The target is a hydrogenase formation chaperone of the HypC/HybG/HupF family, whose members help assemble the metal centre of nickel-iron hydrogenases. The sequence used here may be a single domain of it.

Target sequence: MLKTTVVFDSEETKRLFLRYAIPCSMVLIRRGKVSEKTIDELKSKLMKNEKIRDDLEKIFTIAVRMLIILAKKSGKEKIDVQILHEYFWFKHVEAIEQRNTVFKDIPVQRCIVWPGVVVTDDGMVRTPIGIKKYQKDFLPDAKQGDHVVVHYGYMVEKITKKQYDKLISYYEDGNALKKFKCLVG

The site combines helical surface with loops. Greasy target residues (Leu2, Ile62, Met66, Ile69, Val102, Phe103) lie among basic ones (Arg31, Lys33, Arg65, Lys72, Lys73, Lys91), with acidic Glu94 near one edge. The binder is a 64-residue minibinder with three helices.

Starting design: GRSAEIRALLRELRRRARRNGVSSRDRRALRRLMRRFRENPDGLTDDDKDEILFLFFYIKFGNV

This is the structural model for those sequences.
Amino acid sequence: MLKTTVVFDSEETKRLFLRYAIPCSMVLIRRGKVSEKTIDELKSKLMKNEKIRDDLEKIFTIAVRMLIILAKKSGKEKIDVQILHEYFWFKHVEAIEQRNTVFKDIPVQRCIVWPGVVVTDDGMVRTPIGIKKYQKDFLPDAKQGDHVVVHYGYMVEKITKKQYDKLISYYEDGNALKKFKCLVG
Amino acid sequence: GRSAEIRALLRELRRRARRNGVSSRDRRALRRLMRRFRENPDGLTDDDKDEILFLFFYIKFGNV
Repeated sequence: MLKTTVVFDSEETKRLFLRYAIPCSMVLIRRGKVSEKTIDELKSKLMKNEKIRDDLEKIFTIAVRMLIILAKKSGKEKIDVQILHEYFWFKHVEAIEQRNTVFKDIPVQRCIVWPGVVVTDDGMVRTPIGIKKYQKDFLPDAKQGDHVVVHYGYMVEKITKKQYDKLISYYEDGNALKKFKCLVG
Repeated sequence: GRSAEIRALLRELRRRARRNGVSSRDRRALRRLMRRFRENPDGLTDDDKDEILFLFFYIKFGNV
């Protein structure tokens, strides 16, 4: 049974999923899979902390199905925050890279969830690819020194120093950074 | 080039599916994709591409 928003373990987990998924929804809009209005309404609900009753598997079909697979492999009946982190931090980019190797239709470097440190209160964040301004819509209280992850043009989650160090180590020690530098270059 | 790359990808998916074991439903889906690609190499839809991505993810992360 691979259906419905019931598969998330809480409304907070669902909202966290949306902070990661909305920034990259432009691909879905360009393909006609979802309207820009639908994405705008989801973003509005997220910003107003409204309950999300939308069928997220219908809207973000591949992402939700992959999350369900990871949850089941971990012996879980529902998607929790740990499953979101496993997917978006580590496995999401690998899955997209595989698709892009053959179809070359997604700019992989935009799909990377980069760890960063907030440099200014107005949204400048230092990541492995440089210092850029990111939208604070999802993290309005982010301030200088905070550790965050960014996705496309958004700060999407405030993280601990330990989580930041793990993510930096993953990119430095793995082949991911080398691959993405080549794609950027 | 592109057709050869896609053909190689689909063969790799089939090989990994046999080695790692997947459901009968997923094996049938892969067979359908290979047939559609053989008949029209440039006609894979976005849904076909999403299915290929899902099968790769399932084989790589779901069966291990």

In the starting model, binder helix 3 made most of the contacts, and helix 1 reached target Val102 and Phe103. Structures and binding outcomes alike were computed from modelled complexes, not measured. Each trial below was compared with the parent, the best design so far.

Trial 1 tested p.Asp26Tyr + p.Lys49Arg + p.Asp50Glu + p.Glu51Asp. On this prediction, the four swaps together made binding stronger, and they became the new parent. On helix 3, Lys49 had packed against target Arg99 and Phe103; Arg49 packed on Val102 and Phe103, and its side chain hydrogen-bonded to the backbone of Val102. Asp50 had paired with target Arg31 and Arg99, while Glu50 paired with Arg31 and Lys33. Asp51 gained a salt bridge to Arg65, and Tyr26 on helix 2 now met Leu2. Acidic side chains plausibly suit this basic patch, but the whole pose shifted, so no single swap can be credited.

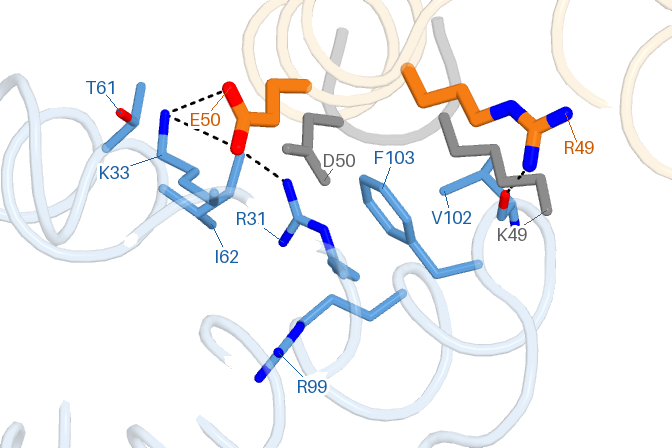
Binder swaps p.Asp50Glu and p.Lys49Arg, old side chains in gray and new ones in orange, with target Arg31, Lys33, Thr61, Ile62, Arg99, Val102 and Phe103 in blue. Each close-up shows one of several predicted models, with close polar atoms joined by dashes; some don't hold up in repeat predictions, and the text doesn't count them.

Trial 2 tested p.Arg2Lys + p.Arg25Glu + p.Glu50Val + p.Lys60Tyr. Binding with this set held, by prediction, at about the parent's level, so the parent stayed. Lys2, on helix 1, kept a hydrogen bond to the backbone of target Asn100 and paired with Asp105. Elsewhere contacts were lost: Arg25's side-chain bond to the backbone of Lys3, Glu50's salt bridges to Arg31 and Lys33, and Lys60's salt bridge to Glu94. Val50 still packed on Phe103. The contacts do not explain why these losses cost so little overall.

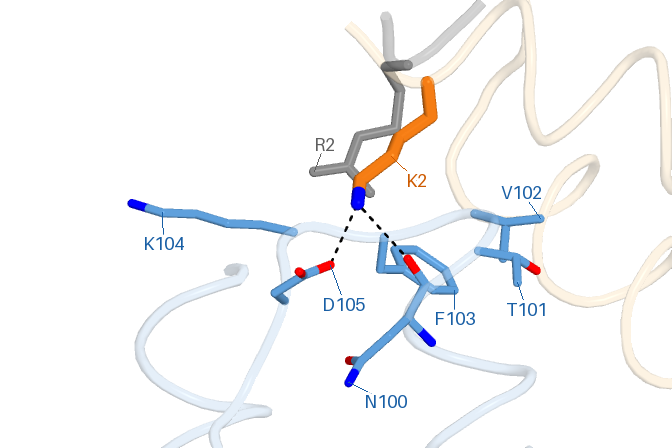
Binder swap p.Arg2Lys beside target Asn100, Thr101, Val102, Phe103, Lys104 and Asp105.

Trial 3 tested p.Arg2Gln + p.Lys60Leu. The pair vs. the parent: weaker, as computed, and the parent was kept. Arg2 had hydrogen-bonded to the backbone of target Asn100 and Phe103, and Lys60, on helix 3, had formed a salt bridge with Glu94. The variant gave no dependable model, so its own contacts are unknown. Leucine cannot pair with Glu94's charge, but Tyr60 had lost the same pairing in trial 2 without a net penalty, so the cause remains open.

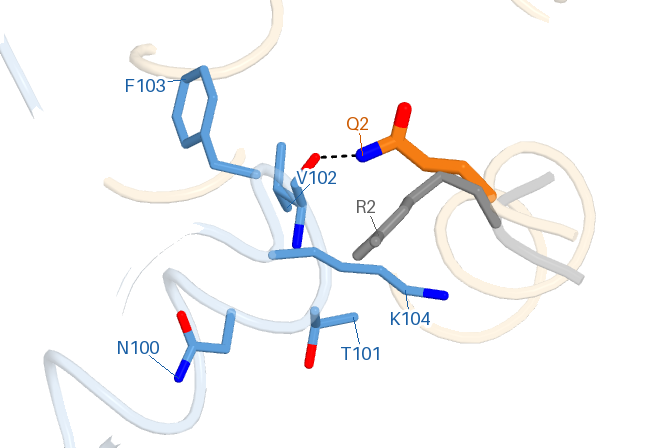
Binder swap p.Arg2Gln beside target Asn100, Thr101, Val102, Phe103 and Lys104.

Trial 4 tested p.Glu5Gln + p.Leu9Ala + p.Glu50Gly. In silico, this combination lowered affinity for the target, and the parent remained. Glu5 and Leu9, both on helix 1, had made only light contact around target Thr101. Glu50 had done more, pairing with Arg31 and Lys33 and packing on Thr61, Ile62 and Phe103. The variant's placement could not be trusted. Glycine has no side chain with which to replace those contacts, whereas Val50 had at least kept Phe103; that may have contributed, though three swaps came together.

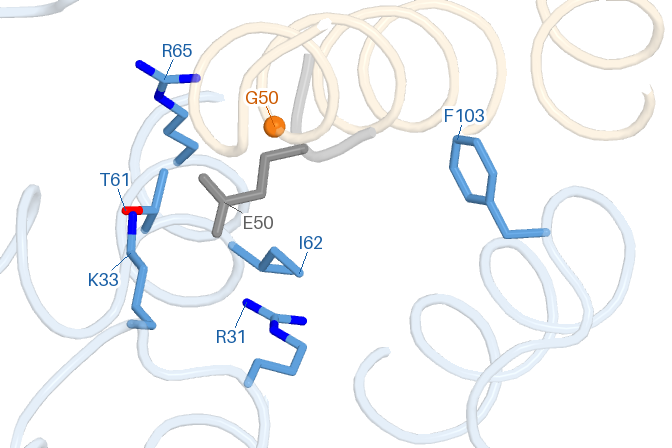
Binder swap p.Glu50Gly beside target Arg31, Lys33, Thr61, Ile62, Arg65 and Phe103.

Trial 5 tested p.Arg2Gln + p.Glu5Arg. Per the run, the pair appeared to boost binding, a predicted gain that made it the new parent. Gln2 used its side chain to hydrogen-bond to the backbone of target Val102 and Phe103. Arg5 lay lightly against Asn100, Thr101 and Asp105, where Glu5 had just grazed Thr101. A positive charge should sit more comfortably near Asp105 than a negative one. The two swaps were not separated, but Gln2's presence here shows that it need not be harmful, despite trial 3.

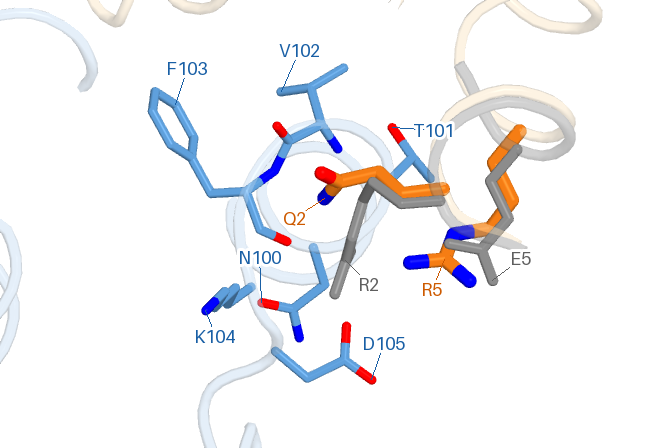
Binder swaps p.Arg2Gln and p.Glu5Arg beside target Asn100, Thr101, Val102, Phe103, Lys104 and Asp105.

Trial 6 tested p.Ala17Met + p.Phe56Tyr + p.Phe61Tyr. On this prediction, the trio made binding stronger, and it was carried forward as the parent. Position 17, on helix 1, touched nothing on the target before or after. Tyr56, on helix 3, packed on target Gln98 just as Phe56 had. Tyr61 kept Phe61's packing on Met66 and Lys91 and added a hydrogen bond to Glu94. That polar bond, which phenylalanine cannot make, is a likely contributor, though not an isolated one.

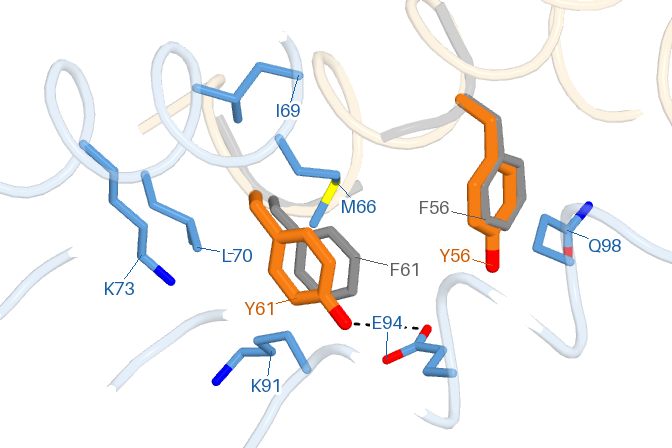
Binder swaps p.Phe61Tyr and p.Phe56Tyr beside target Met66, Ile69, Leu70, Lys73, Lys91, Glu94 and Gln98.

Trial 7 tested p.Ile6Pro + p.Phe54Leu. Binding with the pair worsened by a large margin, according to the prediction, and the parent stood. Ile6, on helix 1, had packed on target Val102, which Pro6 only grazed. On helix 3, Phe54 had covered Leu2, Thr4, Arg65 and Ile69; Leu54 reached Ile62 and Arg65 instead. Arg5's salt bridge to Asp105 also disappeared. Leucine is smaller than phenylalanine and lacks its ring, so it probably covered the greasy surface less well, but the proline may share the blame.

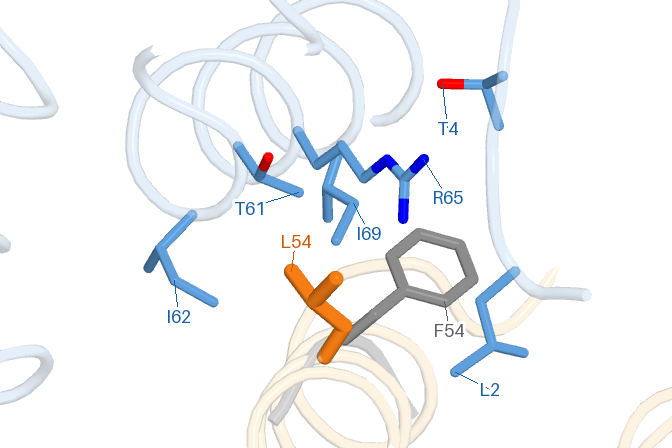
Binder swap p.Phe54Leu beside target Leu2, Thr4, Thr61, Ile62, Arg65 and Ile69.

Trial 8 tested p.Phe54Ser + p.Tyr56Gln. The pair vs. the parent: weaker, on the computed ranking, so the parent was retained. Ser54 kept only a hydrogen bond to target Arg65, in place of Phe54's broad packing. Gln56 still lay against Gln98, as Tyr56 had. Neighbouring Phe57 lost its contacts with Ala95 and Gln98. Serine is small and polar, a poor stand-in for an aromatic ring over Leu2 and Ile69, which may account for part of the loss.

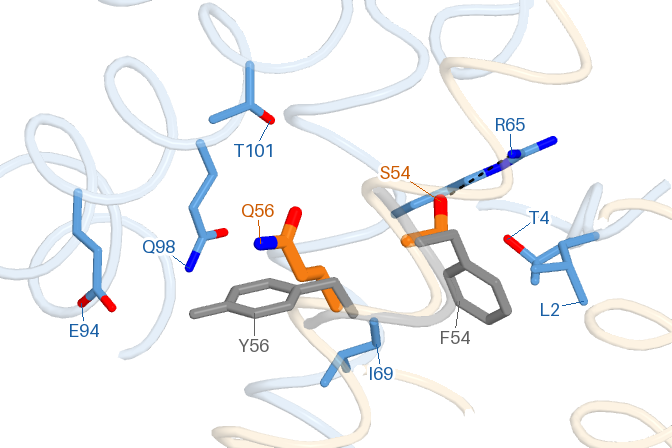
Binder swaps p.Phe54Ser and p.Tyr56Gln beside target Leu2, Thr4, Arg65, Ile69, Glu94, Gln98 and Thr101.

Trial 9 tested p.Ile6Asp + p.Glu50Gln + p.Phe54Tyr + p.Phe57Arg. In silico, the set lowered affinity for the target severely, and the parent was unchanged. In the parent, Ile6 packed on target Val102, Glu50 paired with Arg31 and Lys33, Phe54 covered Leu2 and Ile69, and Phe57 sat on Met66, Ala95 and Gln98. No trustworthy pose emerged for the variant. Placing charges at positions 6 and 57, which face largely greasy surface, is a plausible reason, but the four swaps cannot be untangled.

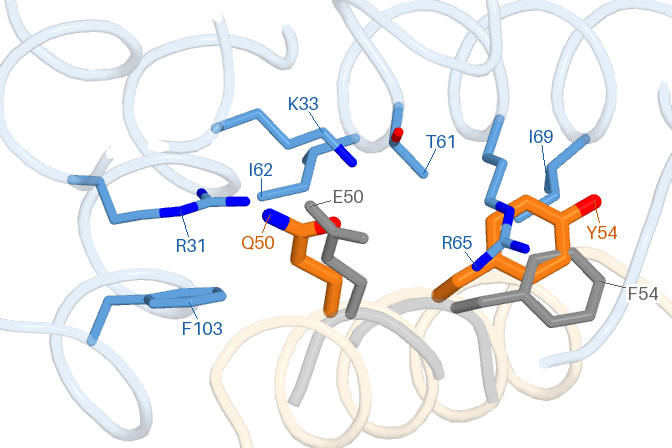
Binder swaps p.Phe54Tyr and p.Glu50Gln, laid onto the earlier design's pose, beside target Arg31, Lys33, Thr61, Ile62, Arg65, Ile69 and Phe103.

Trial 10 tested p.Arg25Glu + p.Phe57Leu. Per the run, the pair appeared to compromise binding badly, a large predicted loss that left the parent in place. Arg25, on helix 2, had hydrogen-bonded through its side chain to the backbone of target Lys3; Glu25 merely brushed Met1 and Leu2. Leu57 held on to Met66 and Ala95 but lost Gln98. Arg5's salt bridge to Asp105 went too. Leucine's smaller bulk may fill this spot poorly. Glu25 had been tolerated within trial 2's set, which makes Leu57 the stronger suspect without proving it.

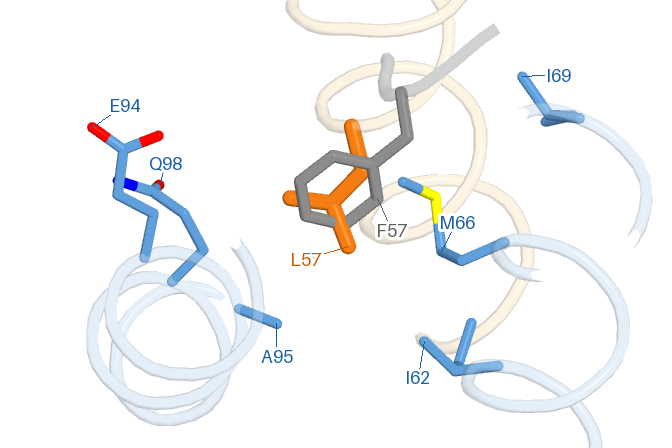
Binder swap p.Phe57Leu beside target Ile62, Met66, Ile69, Glu94, Ala95 and Gln98.

Trial 11 tested p.Ile6Val + p.Phe54Leu. On this prediction, the pair made binding much weaker, and the parent stayed. Val6 still packed on target Val102, as Ile6 had. Leu54 again contacted Ile62 and Arg65 while giving up Leu2, Thr4 and Ile69, the same exchange as in trial 7. With the gentler swap at position 6, the loss of the aromatic ring at 54 looks the likelier cause, though neither swap was tested alone.

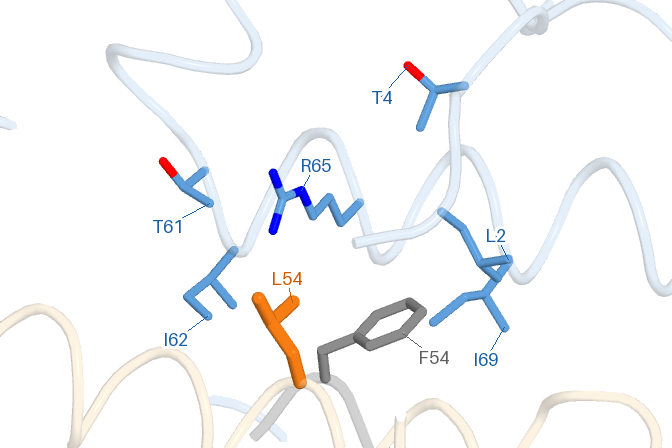
Binder swap p.Phe54Leu, here from the trial with p.Ile6Val, beside target Leu2, Thr4, Thr61, Ile62, Arg65 and Ile69.

Trial 12 tested p.Arg5Met + p.Ala29Tyr + p.Asp51Asn + p.Leu53Tyr. Binding with these four worsened greatly, by prediction, and the parent was kept. Arg5 had been paired with target Asp105 and Asp51 with Arg65; Ala29, on helix 2, had packed on Leu2; and Leu53, on helix 3, had nestled among Ile62, Gln98, Arg99, Val102 and Phe103. The model could not place the variant reliably. Met5 and Asn51 carry no charge, so both salt bridges would be lost, one plausible cause among several.

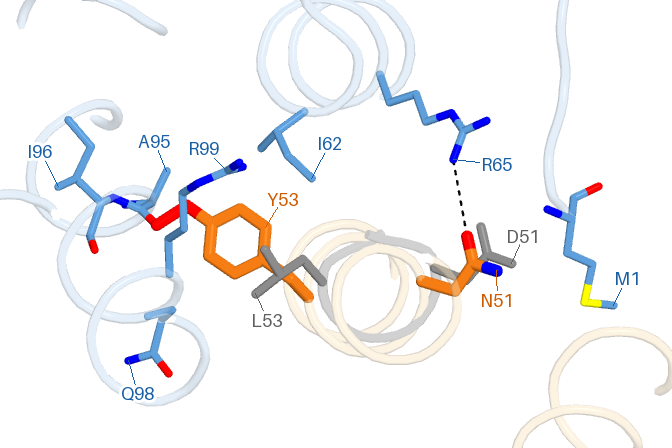
Binder swaps p.Leu53Tyr and p.Asp51Asn beside target Met1, Ile62, Arg65, Ala95, Ile96, Gln98 and Arg99.

Trial 13 tested p.Arg25Glu + p.Ala29Leu + p.Tyr61Phe + p.Gly62Ala. The set vs. the parent: weaker, as predicted, so nothing was carried forward. Glu25 lost Arg25's bond to the backbone of target Lys3, while Leu29 packed on Leu2 as Ala29 had. Phe61 kept Met66 and Lys91 but not the hydrogen bond to Glu94. Ala62, near the end of helix 3, grazed Ile69 much as Gly62 had. Losing Tyr61's polar contact may have hurt, but the swaps were not separated.

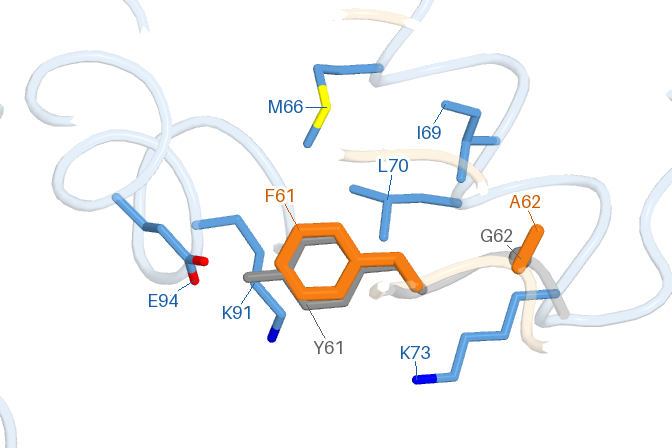
Binder swaps p.Tyr61Phe and p.Gly62Ala beside target Met66, Ile69, Leu70, Lys73, Lys91 and Glu94.

Trial 14 tested p.Tyr56His + p.Tyr61Arg + p.Gly62Leu. In silico, the trio lowered affinity for the target sharply, and the parent remained. Tyr56 had packed on target Gln98, Tyr61 had combined packing on Met66 and Lys91 with a hydrogen bond to Glu94, and Gly62 had grazed Ile69. The variant's pose was too uncertain to read. Arg61 might have been drawn to Glu94, but it would also bring positive charge close to Lys91, a possible source of repulsion.

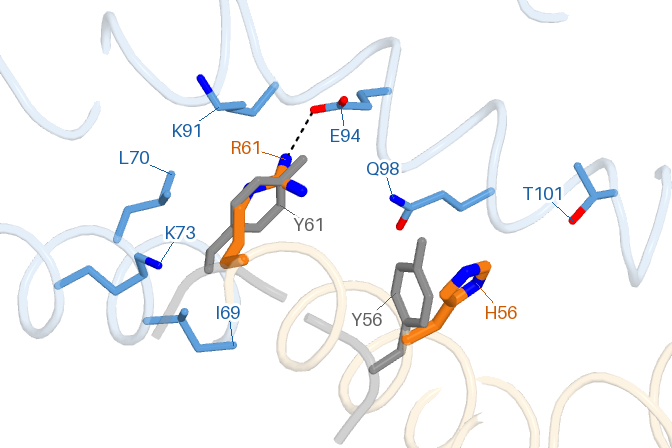
Binder swaps p.Tyr61Arg and p.Tyr56His beside target Ile69, Leu70, Lys73, Lys91, Glu94, Gln98 and Thr101.

Trial 15 tested p.Ile59Thr + p.Gly62Ala. Per the run, the pair appeared to boost binding, and this predicted improvement became the new parent. Position 59, on helix 3, had no steady contact with the target before or after. Ala62 packed on target Lys72, which Tyr58 now met as well, and Tyr61 gained Lys73 while losing Met66. Arg5's salt bridge to Asp105 was lost. Alanine's added methyl group gives Lys72 something to pack against, a modest but plausible benefit; Ala62 had also been part of trial 13's weaker set.

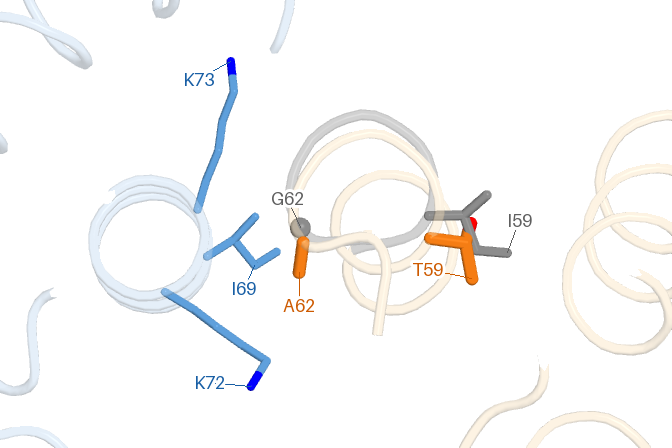
Binder swaps p.Gly62Ala and p.Ile59Thr beside target Ile69, Lys72 and Lys73.

Trial 16 tested p.Arg36Lys + p.Tyr61Phe. On this prediction, the pair made binding weaker, and the parent stayed. Position 36, on helix 2, touched nothing on the target with either residue. Tyr61 had packed on target Lys73, Lys91 and Glu94 and hydrogen-bonded to Glu94; Phe61 packed on Met66 and Lys91 only. The missing hydroxyl, and with it the polar bond, is the likeliest explanation.

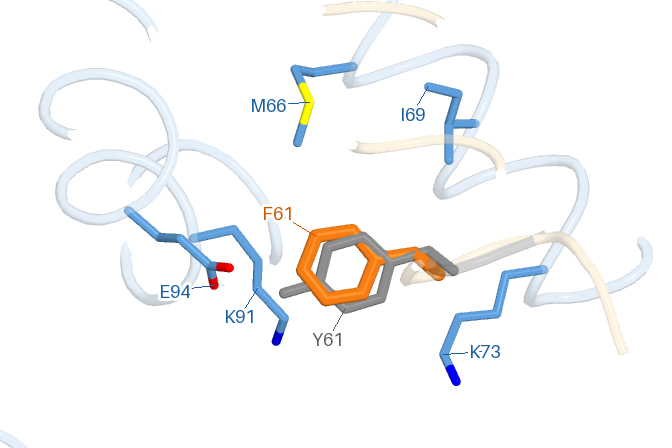
Binder swap p.Tyr61Phe, from the trial with p.Arg36Lys, beside target Met66, Ile69, Lys73, Lys91 and Glu94.

Trial 17 tested p.Gly1Ser + p.Tyr61Phe. Binding with the pair worsened, again by prediction, and the parent was unchanged. Position 1, in the loop before helix 1, made no steady target contact either way. Phe61 only skimmed target Ile69, Lys73 and Glu94, and Ala62 lost its packing on Lys72. The result fits trial 16: without its hydroxyl, residue 61 has no hydrogen bond to offer Glu94.

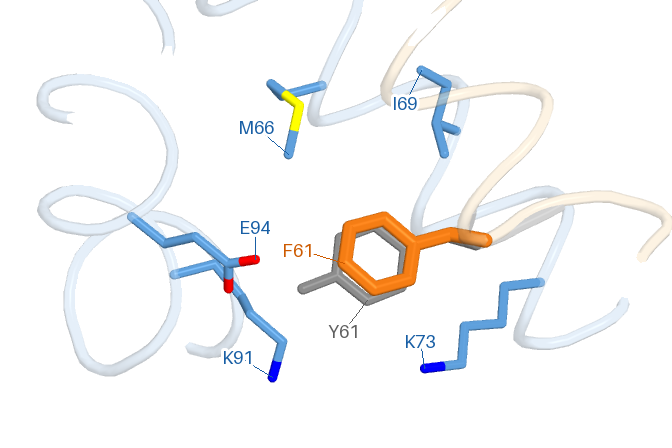
Binder swap p.Tyr61Phe, from the trial with p.Gly1Ser, beside target Met66, Ile69, Lys73, Lys91 and Glu94.

The overall best was therefore the design from trial 15, predicted to bind far more strongly than the starting one.

Final design: GQSARIRALLRELRRRMRRNGVSSRYRRALRRLMRRFRENPDGLTDDDREDILFLYFYTKYANV

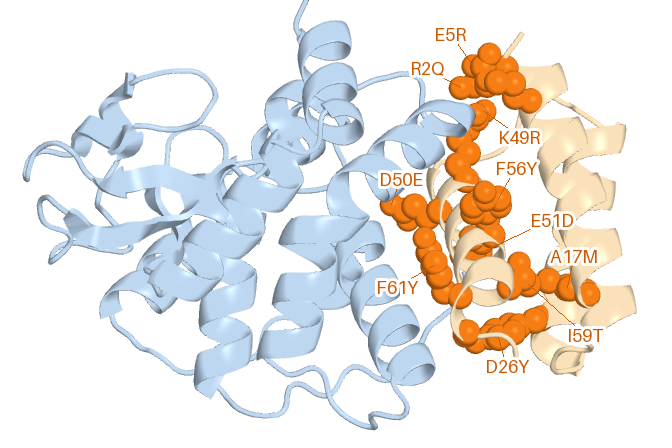
The whole final complex, with the target in pale blue, the binder in pale orange, and the side chains that differ from the start as orange spheres.

Taken together, the predictions favor a binder whose third helix carries most of the interface. Its centre wants bulky greasy side chains: Phe54 over target Leu2 and Ile69, Phe57 over Met66 and Ala95, and Leu53 near Ile62 and Phe103. Every set that replaced one of them was predicted to be weaker, including both that put leucine at 54, though none of these swaps was tested alone.

Around that core, charge should complement the target. Acids at 46, 50 and 51 face Arg31, Lys33 and Arg65, while Arg49 reaches the backbone of Val102. The need at 50 is less certain, since a set containing valine there held level. Lys60 pairs with Glu94, yet tyrosine was tolerated in that same set. At 61 the predictions favor tyrosine, which both packs and hydrogen-bonds to Glu94; three sets that returned it to phenylalanine fell behind. Small Ala62 can pack on Lys72, with mixed evidence.

Helices 1 and 2 play supporting parts. Gln2 and Ile6 meet Val102, Arg5 lies near Thr101, and Tyr26 and Ala29 cover Leu2. Arg25 reaches the backbone of Lys3, although glutamate there gave mixed results. What the predictions advise against is shrinking the aromatics at 54 and 57, placing charge on the greasy patches, or adding positive charge at 61 beside the target's lysines.